# Designing a minibinder for a methylated-DNA-protein-cysteine methyltransferase related protein

The target is a methylated-DNA-protein-cysteine methyltransferase related protein from Bacteroidota.

Target sequence: MDEIFKKQVWEITKLVPKGKVTSYGAIAKAVGYPNHSRHVGKAMGGCPKDVPAHRVISSSGILSVPEFQKKLEAEGIVVENFRIKDFKKLFWDPMKEL

Starting binder sequence: SKRAEAKKQAAEAAAEALSELGEDPPDSLIKSYMKAANMSADEFLKVLEEDLEEVKRKKPDDPELIRGREYIIRRVRKLQ

Predicted starting complex, target first:
Amino acid sequence: MDEIFKKQVWEITKLVPKGKVTSYGAIAKAVGYPNHSRHVGKAMGGCPKDVPAHRVISSSGILSVPEFQKKLEAEGIVVENFRIKDFKKLFWDPMKEL
Amino acid sequence: SKRAEAKKQAAEAAAEALSELGEDPPDSLIKSYMKAANMSADEFLKVLEEDLEEVKRKKPDDPELIRGREYIIRRVRKLQ
């Protein structure tokens, strides 16, 4: 996987505010590759610890890894049956916010 | 019961998430969903198979959705 692409994904992910979430597809659009949401998912799998990977979720509002539930809850995000409550309200779109 | 319904909803969300990331979720991720929902592979398969039948009935013209669900079912069967 391209090292420039991975770094772009990680840098955008770092900008997601505490208490907000974004999606793989939204990050893919923001790095200029709107059809590469699966590549974003792969880039998150090896990300540095300072990248808030728990804030990147599915387009349907489902957390990406079940173990991230505690991190999301610590930020005031309610998770029920792996789904983020009020997902649309909590959604942070890098294309709109940057 | 509320607990049984919660397990069913969790299993359906897991199937959706795993299918969406699709091509190669690691076995450890599949197992993490089952563990977090307190489900055996048999319990997960029962819900996945019911979900697949409902998807076929409600969205028969969406072959990507059907294939994604079938793939996850095959993966869970291999974990048995």

Every complex described here is modeled, and every binding outcome is a prediction drawn from those models rather than a measurement.

## Mutant 1: Y33E

Consider Y33E, which is predicted to worsen binding greatly relative to the parent sequence, meaning the best design so far. Tyr33, on binder helix 2, rests against target Pro66 and Phe82 and hydrogen bonds to the backbone of target Leu63. With glutamate, the binder cannot be placed reliably on the target. A carboxylate is probably a poor substitute for a ring beside these nonpolar residues, since burying a charge is costly.

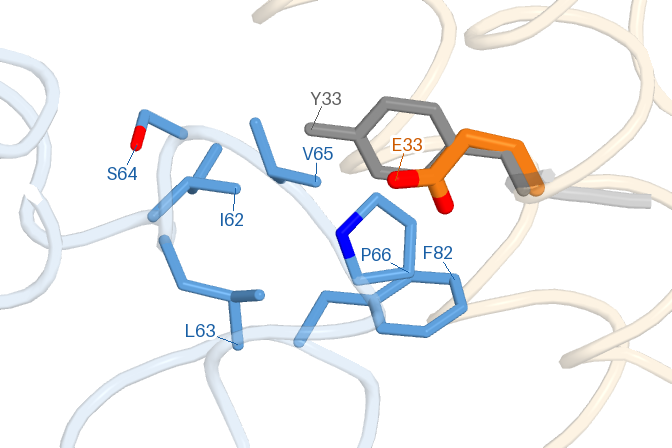
Y33E laid onto the parent's pose near target Leu63, Pro66 and Phe82, with the old side chain gray, the new one orange and target residues blue. Only one of the repeated predictions is pictured each time, with dashes for its possible hydrogen bonds; the text goes by what most predictions agree on, which may be fewer bonds.

## Mutant 2: E16F, S19W and E20Y

Introduced into the parent sequence, E16F, S19W and E20Y produce a large loss in predicted binding. On binder helix 1, Glu16 forms a salt bridge with target Arg83, hydrogen bonds to target Ser60 and touches target Ile62. Binder Glu20 meets target Ser58, while Ser19 has no steady partner. The mutant has no dependable binding mode. Lost polar contacts and crowding by three aromatic rings are both plausible causes.

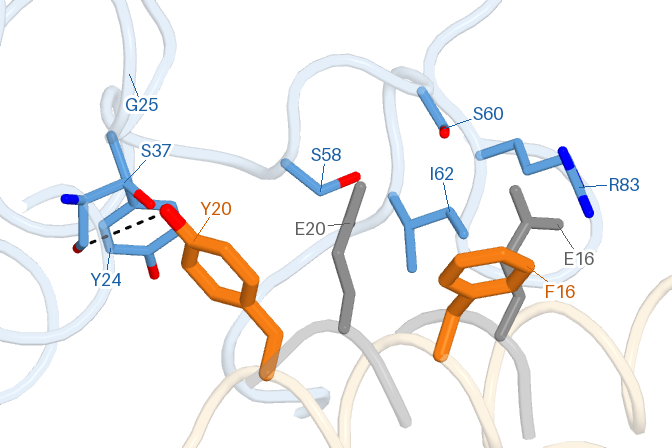
E20Y and E16F with target Tyr24, Ser58, Ser60, Ile62 and Arg83.

## Mutant 3: E16K and E20L

The E16K and E20L variant is likely to bind the target far less avidly than the parent sequence. Its placement is uncertain, but binder Lys16 would put a positive charge near target Arg83, where glutamate supplies a complementary one. Binder Leu20 would offer no side-chain hydrogen bonds to the target's serine loop, Ser58 to Ser60. Either change could account for the loss.

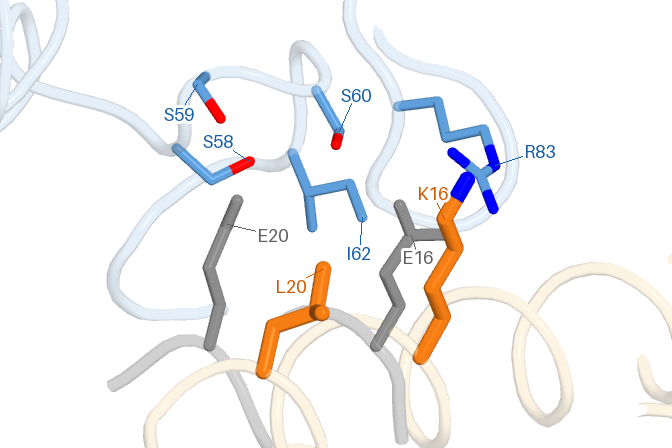
E20L and E16K laid onto the parent's pose beside target Ser58, Ser59, Ser60, Ile62 and Arg83.

## Mutant 4: Y33A

The predicted affinity conferred by Y33A trails that of the parent sequence by a wide margin. No reliable complex emerges. Alanine adds no charge, so removing the tyrosine side chain appears damaging in itself. A methyl group presumably cannot cover target Pro66 and Phe82 as the ring does.

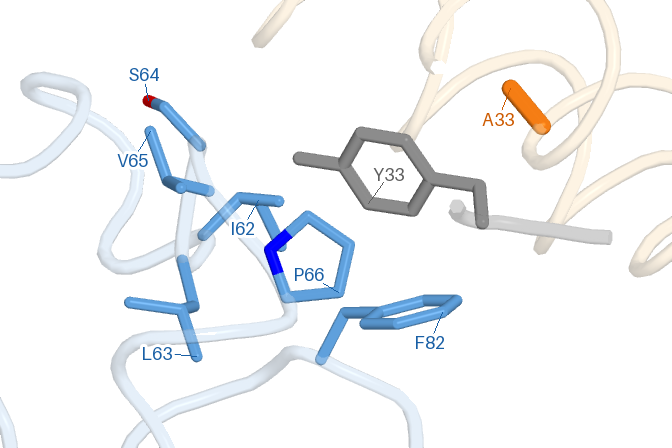
Y33A with target Leu63, Pro66 and Phe82.

## Mutant 5: E20D and Y33E

Consider E20D with Y33E, a pair expected to worsen binding. The binder again loses its ring at position 33, and the acid facing target Ser58 becomes one carbon shorter. The drop is smaller than with Y33E alone, but the modeled arrangement is too uncertain to explain why. The starting design remains the parent sequence.

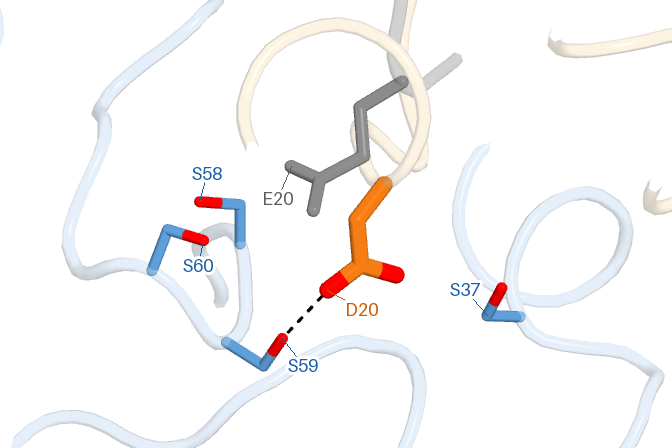
E20D with target Ser37, Ser58, Ser59 and Ser60.

## Mutant 6: A10S

Introduced into the parent sequence, A10S produces a gain in predicted binding. Ala10, on binder helix 1, nestles against target Asn81 and Phe82. Serine keeps both contacts and adds a hydrogen bond to Asn81, probably helping because it supplies a polar partner with little extra bulk. Elsewhere, binder Glu20 gains a hydrogen bond to target Ser60, and binder Leu29 eases away from target Val65. A10S is carried forward.

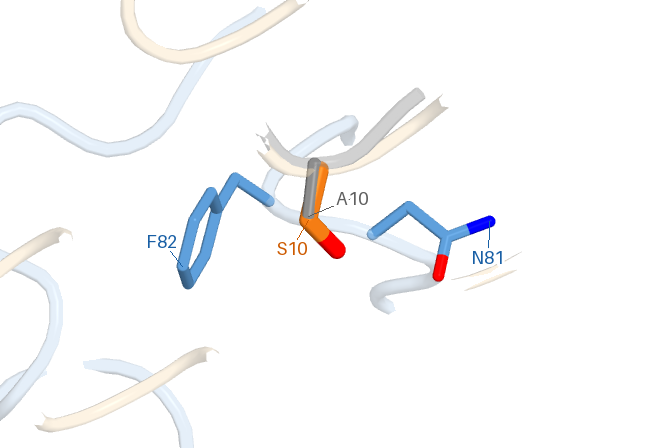
A10S beside target Asn81 and Phe82.

## Mutant 7: S10A and Y33F

The S10A and Y33F variant is predicted to bind about as well as the parent sequence. Binder Ala10 gives up the hydrogen bond to target Asn81. Binder Phe33 cannot bond to the backbone of target Leu63, but lies against that residue, Pro66 and Phe82. Set beside Y33A, this suggests that the ring matters more than its hydroxyl. Phenylalanine may even offset the loss of Ser10. Neither change is kept.

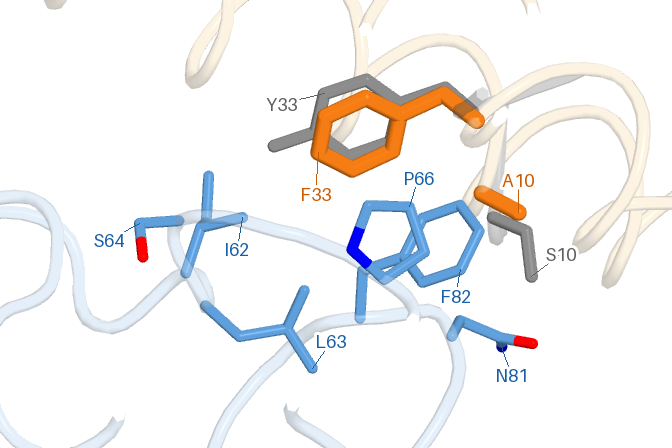
Y33F and S10A with target Leu63, Pro66, Asn81 and Phe82.

## Mutant 8: L29F, S32R and Y33V

The computed affinity conferred by L29F, S32R and Y33V falls far below that of the parent sequence. On binder helix 2, Leu29 grazes target Ser64 to Pro66, and Ser32 touches Pro66. The mutant enlarges both, replaces the ring at position 33 with a short branched side chain, and finds no clear docking position. Losing the ring is a likely cause, although the added bulk may contribute.

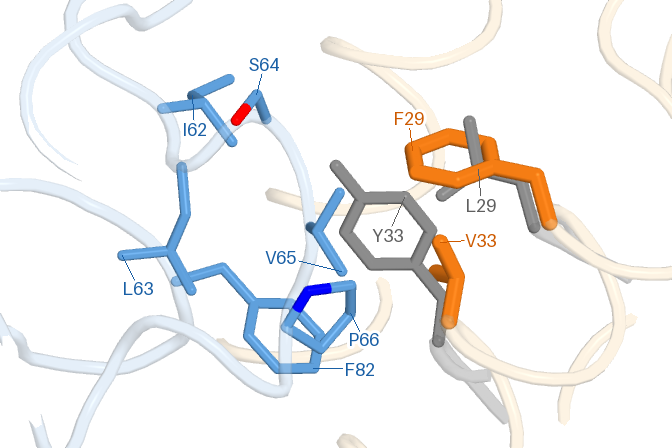
L29F and Y33V laid onto the parent's pose near target Ser64, Val65, Pro66 and Phe82.

## Mutant 9: A6S, S10I and S32N

Consider A6S, S10I and S32N, which together are predicted to worsen binding sharply. In the parent sequence, Ala6 only brushes target Asn81, Ser10 hydrogen bonds to it, and Ser32 meets target Pro66. The mutant's geometry is unresolved. Isoleucine cannot make serine's hydrogen bond and may crowd target Asn81 and Phe82, but its effect is not isolated.

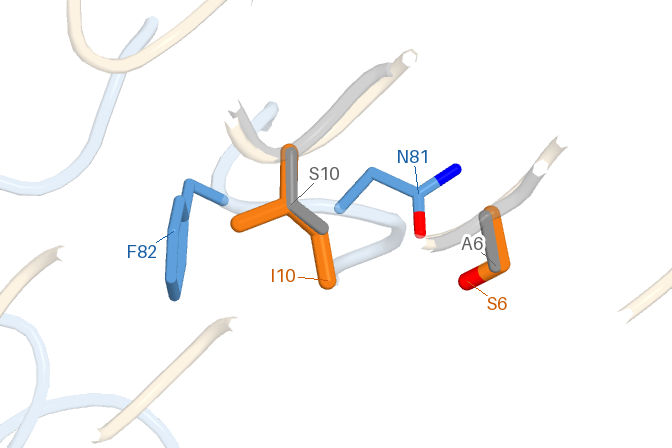
S10I and A6S laid onto the parent's pose beside target Asn81 and Phe82.

## Mutant 10: E12L and G68D

Introduced into the parent sequence, E12L and G68D produce a gain in modeled binding. Gly68, on binder helix 4, has no steady partner, whereas Asp68 forms a salt bridge with target Arg38. Binder position 12, on helix 1, only skims target Arg83 with either side chain. Binder Glu20 and Leu29 regain contact with target Ser58 and Val65, respectively, while hydrogen bonds from binder Gln9 to target Asn81 and from Glu20 to target Ser60 disappear. The new charge pair may explain the gain, but the changes are not tested separately. Both are carried forward.

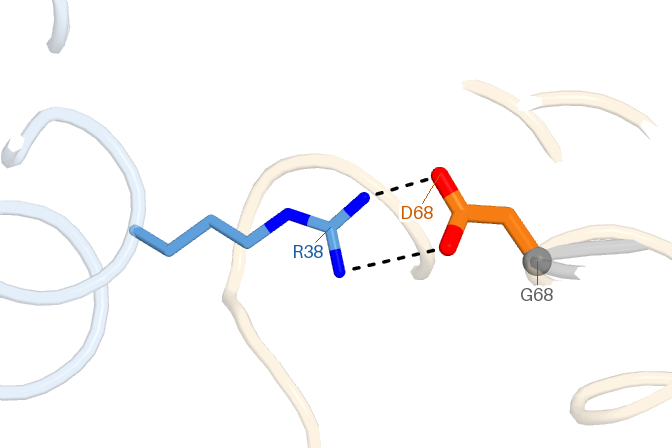
G68D beside target Arg38, with the old binder laid onto the new pose.

## Mutant 11: R3E, A6S and E49K

The R3E, A6S and E49K variant is expected to bind the target more avidly than the parent sequence. On binder helix 1, Ser6 turns alanine's glancing contact with target Asn81 into hydrogen bonding that involves both side chain and backbone. Binder positions 3 and 49 have no steady target contact before or after, and the bridge from binder Asp68 to target Arg38 drops out. Ser6 is the most visible candidate for the gain, though the charge reversals may act indirectly. All three changes are kept.

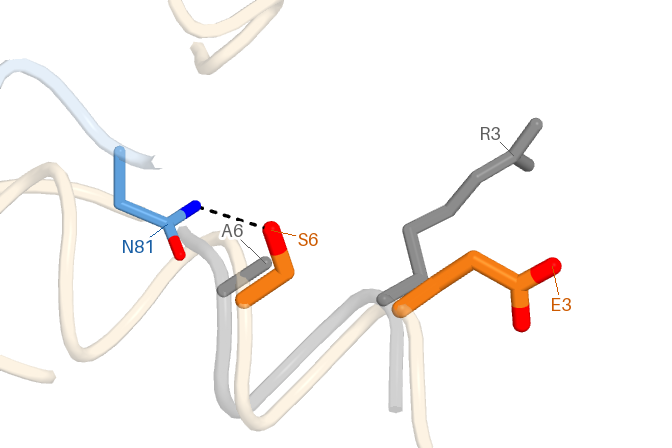
A6S and R3E with target Asn81.

## Mutant 12: A14M

The predicted affinity conferred by A14M trails far behind that of the parent sequence. Ala14, on binder helix 1, lies just within reach of target Phe82. Methionine makes no lasting target contact despite its length, and neighboring binder Ala13 loses its own contact with Phe82. The larger side chain may disturb how the helix sits against the target.

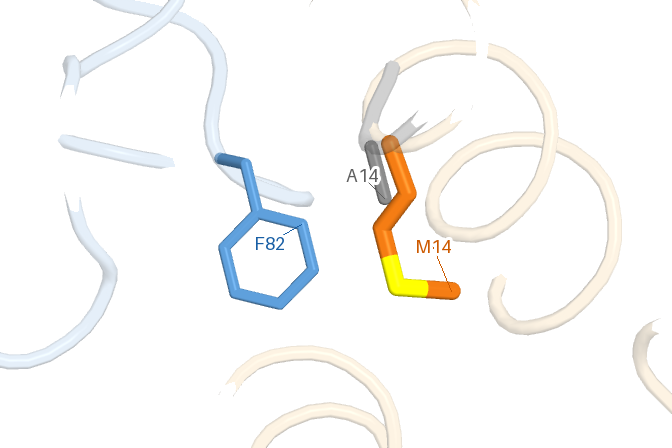
A14M near target Phe82.

## Mutant 13: S10L and S32N

Consider S10L with S32N, which is predicted to weaken binding greatly. Binder Leu10 still touches target Asn81 and Phe82 but lacks serine's hydrogen bond, and the backbone hydrogen bond between binder Ser6 and Asn81 also goes. Binder Asn32 keeps a hydrogen bond to target Glu67 and leans on it instead of Pro66. Bulk at position 10 plausibly disrupts the bonding around Asn81. However, S32N accompanies both S10I and S10L, so it could share the blame.

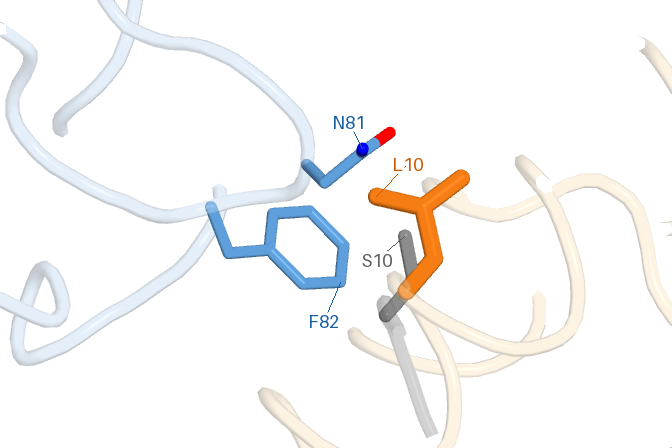
S10L beside target Asn81 and Phe82.

## Mutant 14: P25Y, E54N and E70K

Introduced into the parent sequence, P25Y, E54N and E70K produce a gain in computed binding. These binder positions lie in a loop, helix 3 and helix 4, respectively, and none steadily touches the target before or after. Elsewhere, target Arg38 gains a backbone hydrogen bond with binder Glu20 and recovers its salt bridge with binder Asp68, while binder Glu16 loses its bond to target Ser60. The benefit seems indirect, and the contacts do not reveal which change is responsible. All three are carried forward.

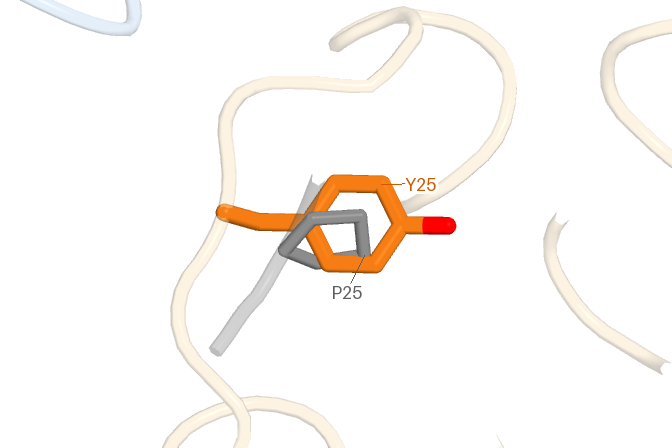
P25Y, with no target residue close enough to be drawn.

## Mutant 15: K46A

The K46A variant is predicted to bind about as well as the parent sequence. Neither lysine nor alanine engages the target from this site on binder helix 3, which fits the neutral result. Binder Ser10 loses some packing against target Asn81 at no apparent cost. The change is not kept.

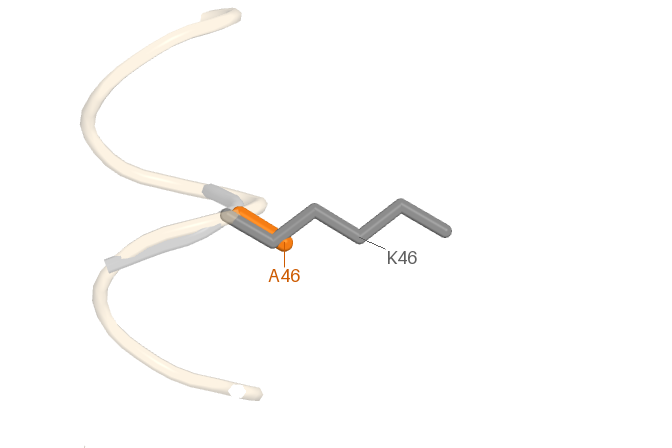
K46A, with no target residue near enough to show.

## Mutant 16: A37G

The modeled affinity conferred by A37G roughly equals that of the parent sequence. Ala37, on binder helix 2, rests on target Phe82, which glycine scarcely reaches. Binder Ser10 again loses packing against target Asn81. The methyl group at position 37 seems to contribute little, and the parent sequence stays as it is.

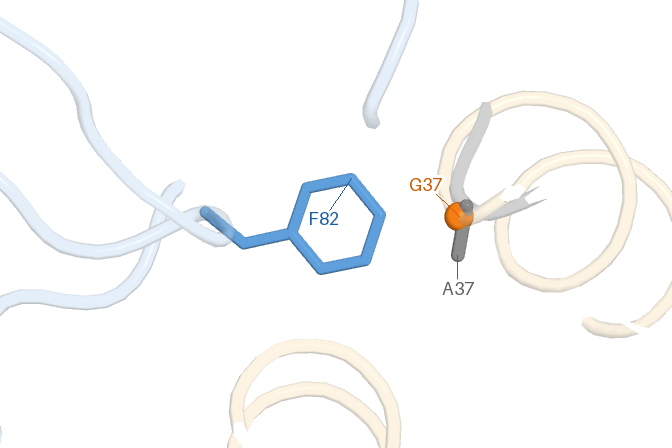
A37G beside target Phe82.

## Mutant 17: A13F, E20L and E64Q

Consider A13F, E20L and E64Q, which are expected to worsen binding severely. Binder Ala13 fits against target Ile62, Phe82 and Arg83, where phenylalanine may be too large. Binder Glu20 by now touches target Tyr24 and Ser58 and hydrogen bonds to target Ser59, a polar role that leucine cannot fill. Glu64, on binder helix 4, has no steady target contact. The mutant yields no trustworthy complex, so the two helix 1 changes are only suspects.

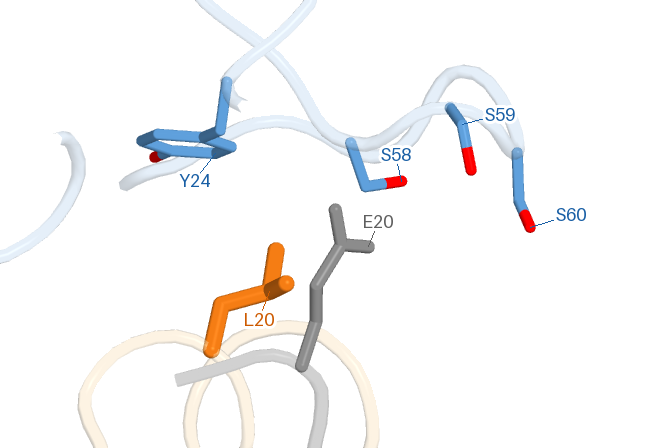
E20L with target Tyr24, Ser58, Ser59 and Ser60.

## The final design

The best design is mutant 14, which carries R3E, A6S, A10S, E12L, P25Y, E49K, E54N, G68D and E70K. It is predicted to bind far better than the starting design, and its interface is modeled with confidence.

Final binder sequence: SKEAESKKQSALAAAEALSELGEDYPDSLIKSYMKAANMSADEFLKVLKEDLENVKRKKPDDPELIRDRKYIIRRVRKLQ

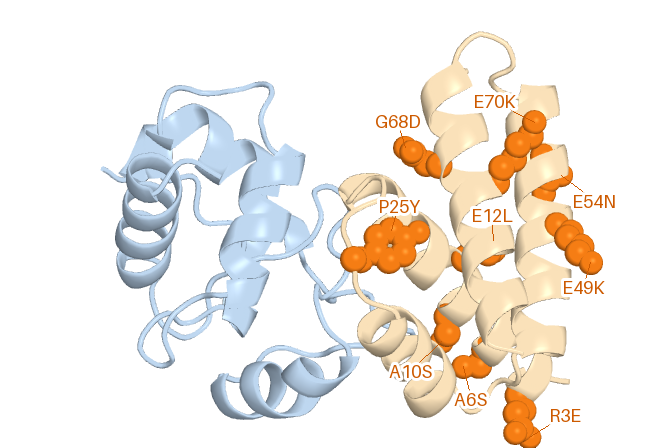
The whole final complex, with the target pale blue, the binder pale orange and the side chains that differ from the start as orange spheres.

## What this target wants from a binder

The predictions favor an interface carried by binder helices 1 and 2. The clearest requirement is an aromatic ring at binder position 33, against target Pro66 and Phe82. Tyrosine serves and phenylalanine appears acceptable, whereas alanine and glutamate fare badly.

Along helix 1, the models favor small side chains: serines at positions 6 and 10 to hydrogen bond with target Asn81, and alanines at 13 and 14 near target Phe82. They also favor acids facing the target's arginines and serine loop, with binder Glu16 at target Arg83, binder Glu20 at target Ser58 and Ser59, and binder Asp68 reaching target Arg38 from helix 4. Much of this evidence comes from grouped changes.

The predictions argue against removing the ring at binder position 33 or placing a long side chain at 14. More tentatively, they discourage bulk at 10 and 13, hydrophobic residues at 16 and 20, and a positive charge at 16.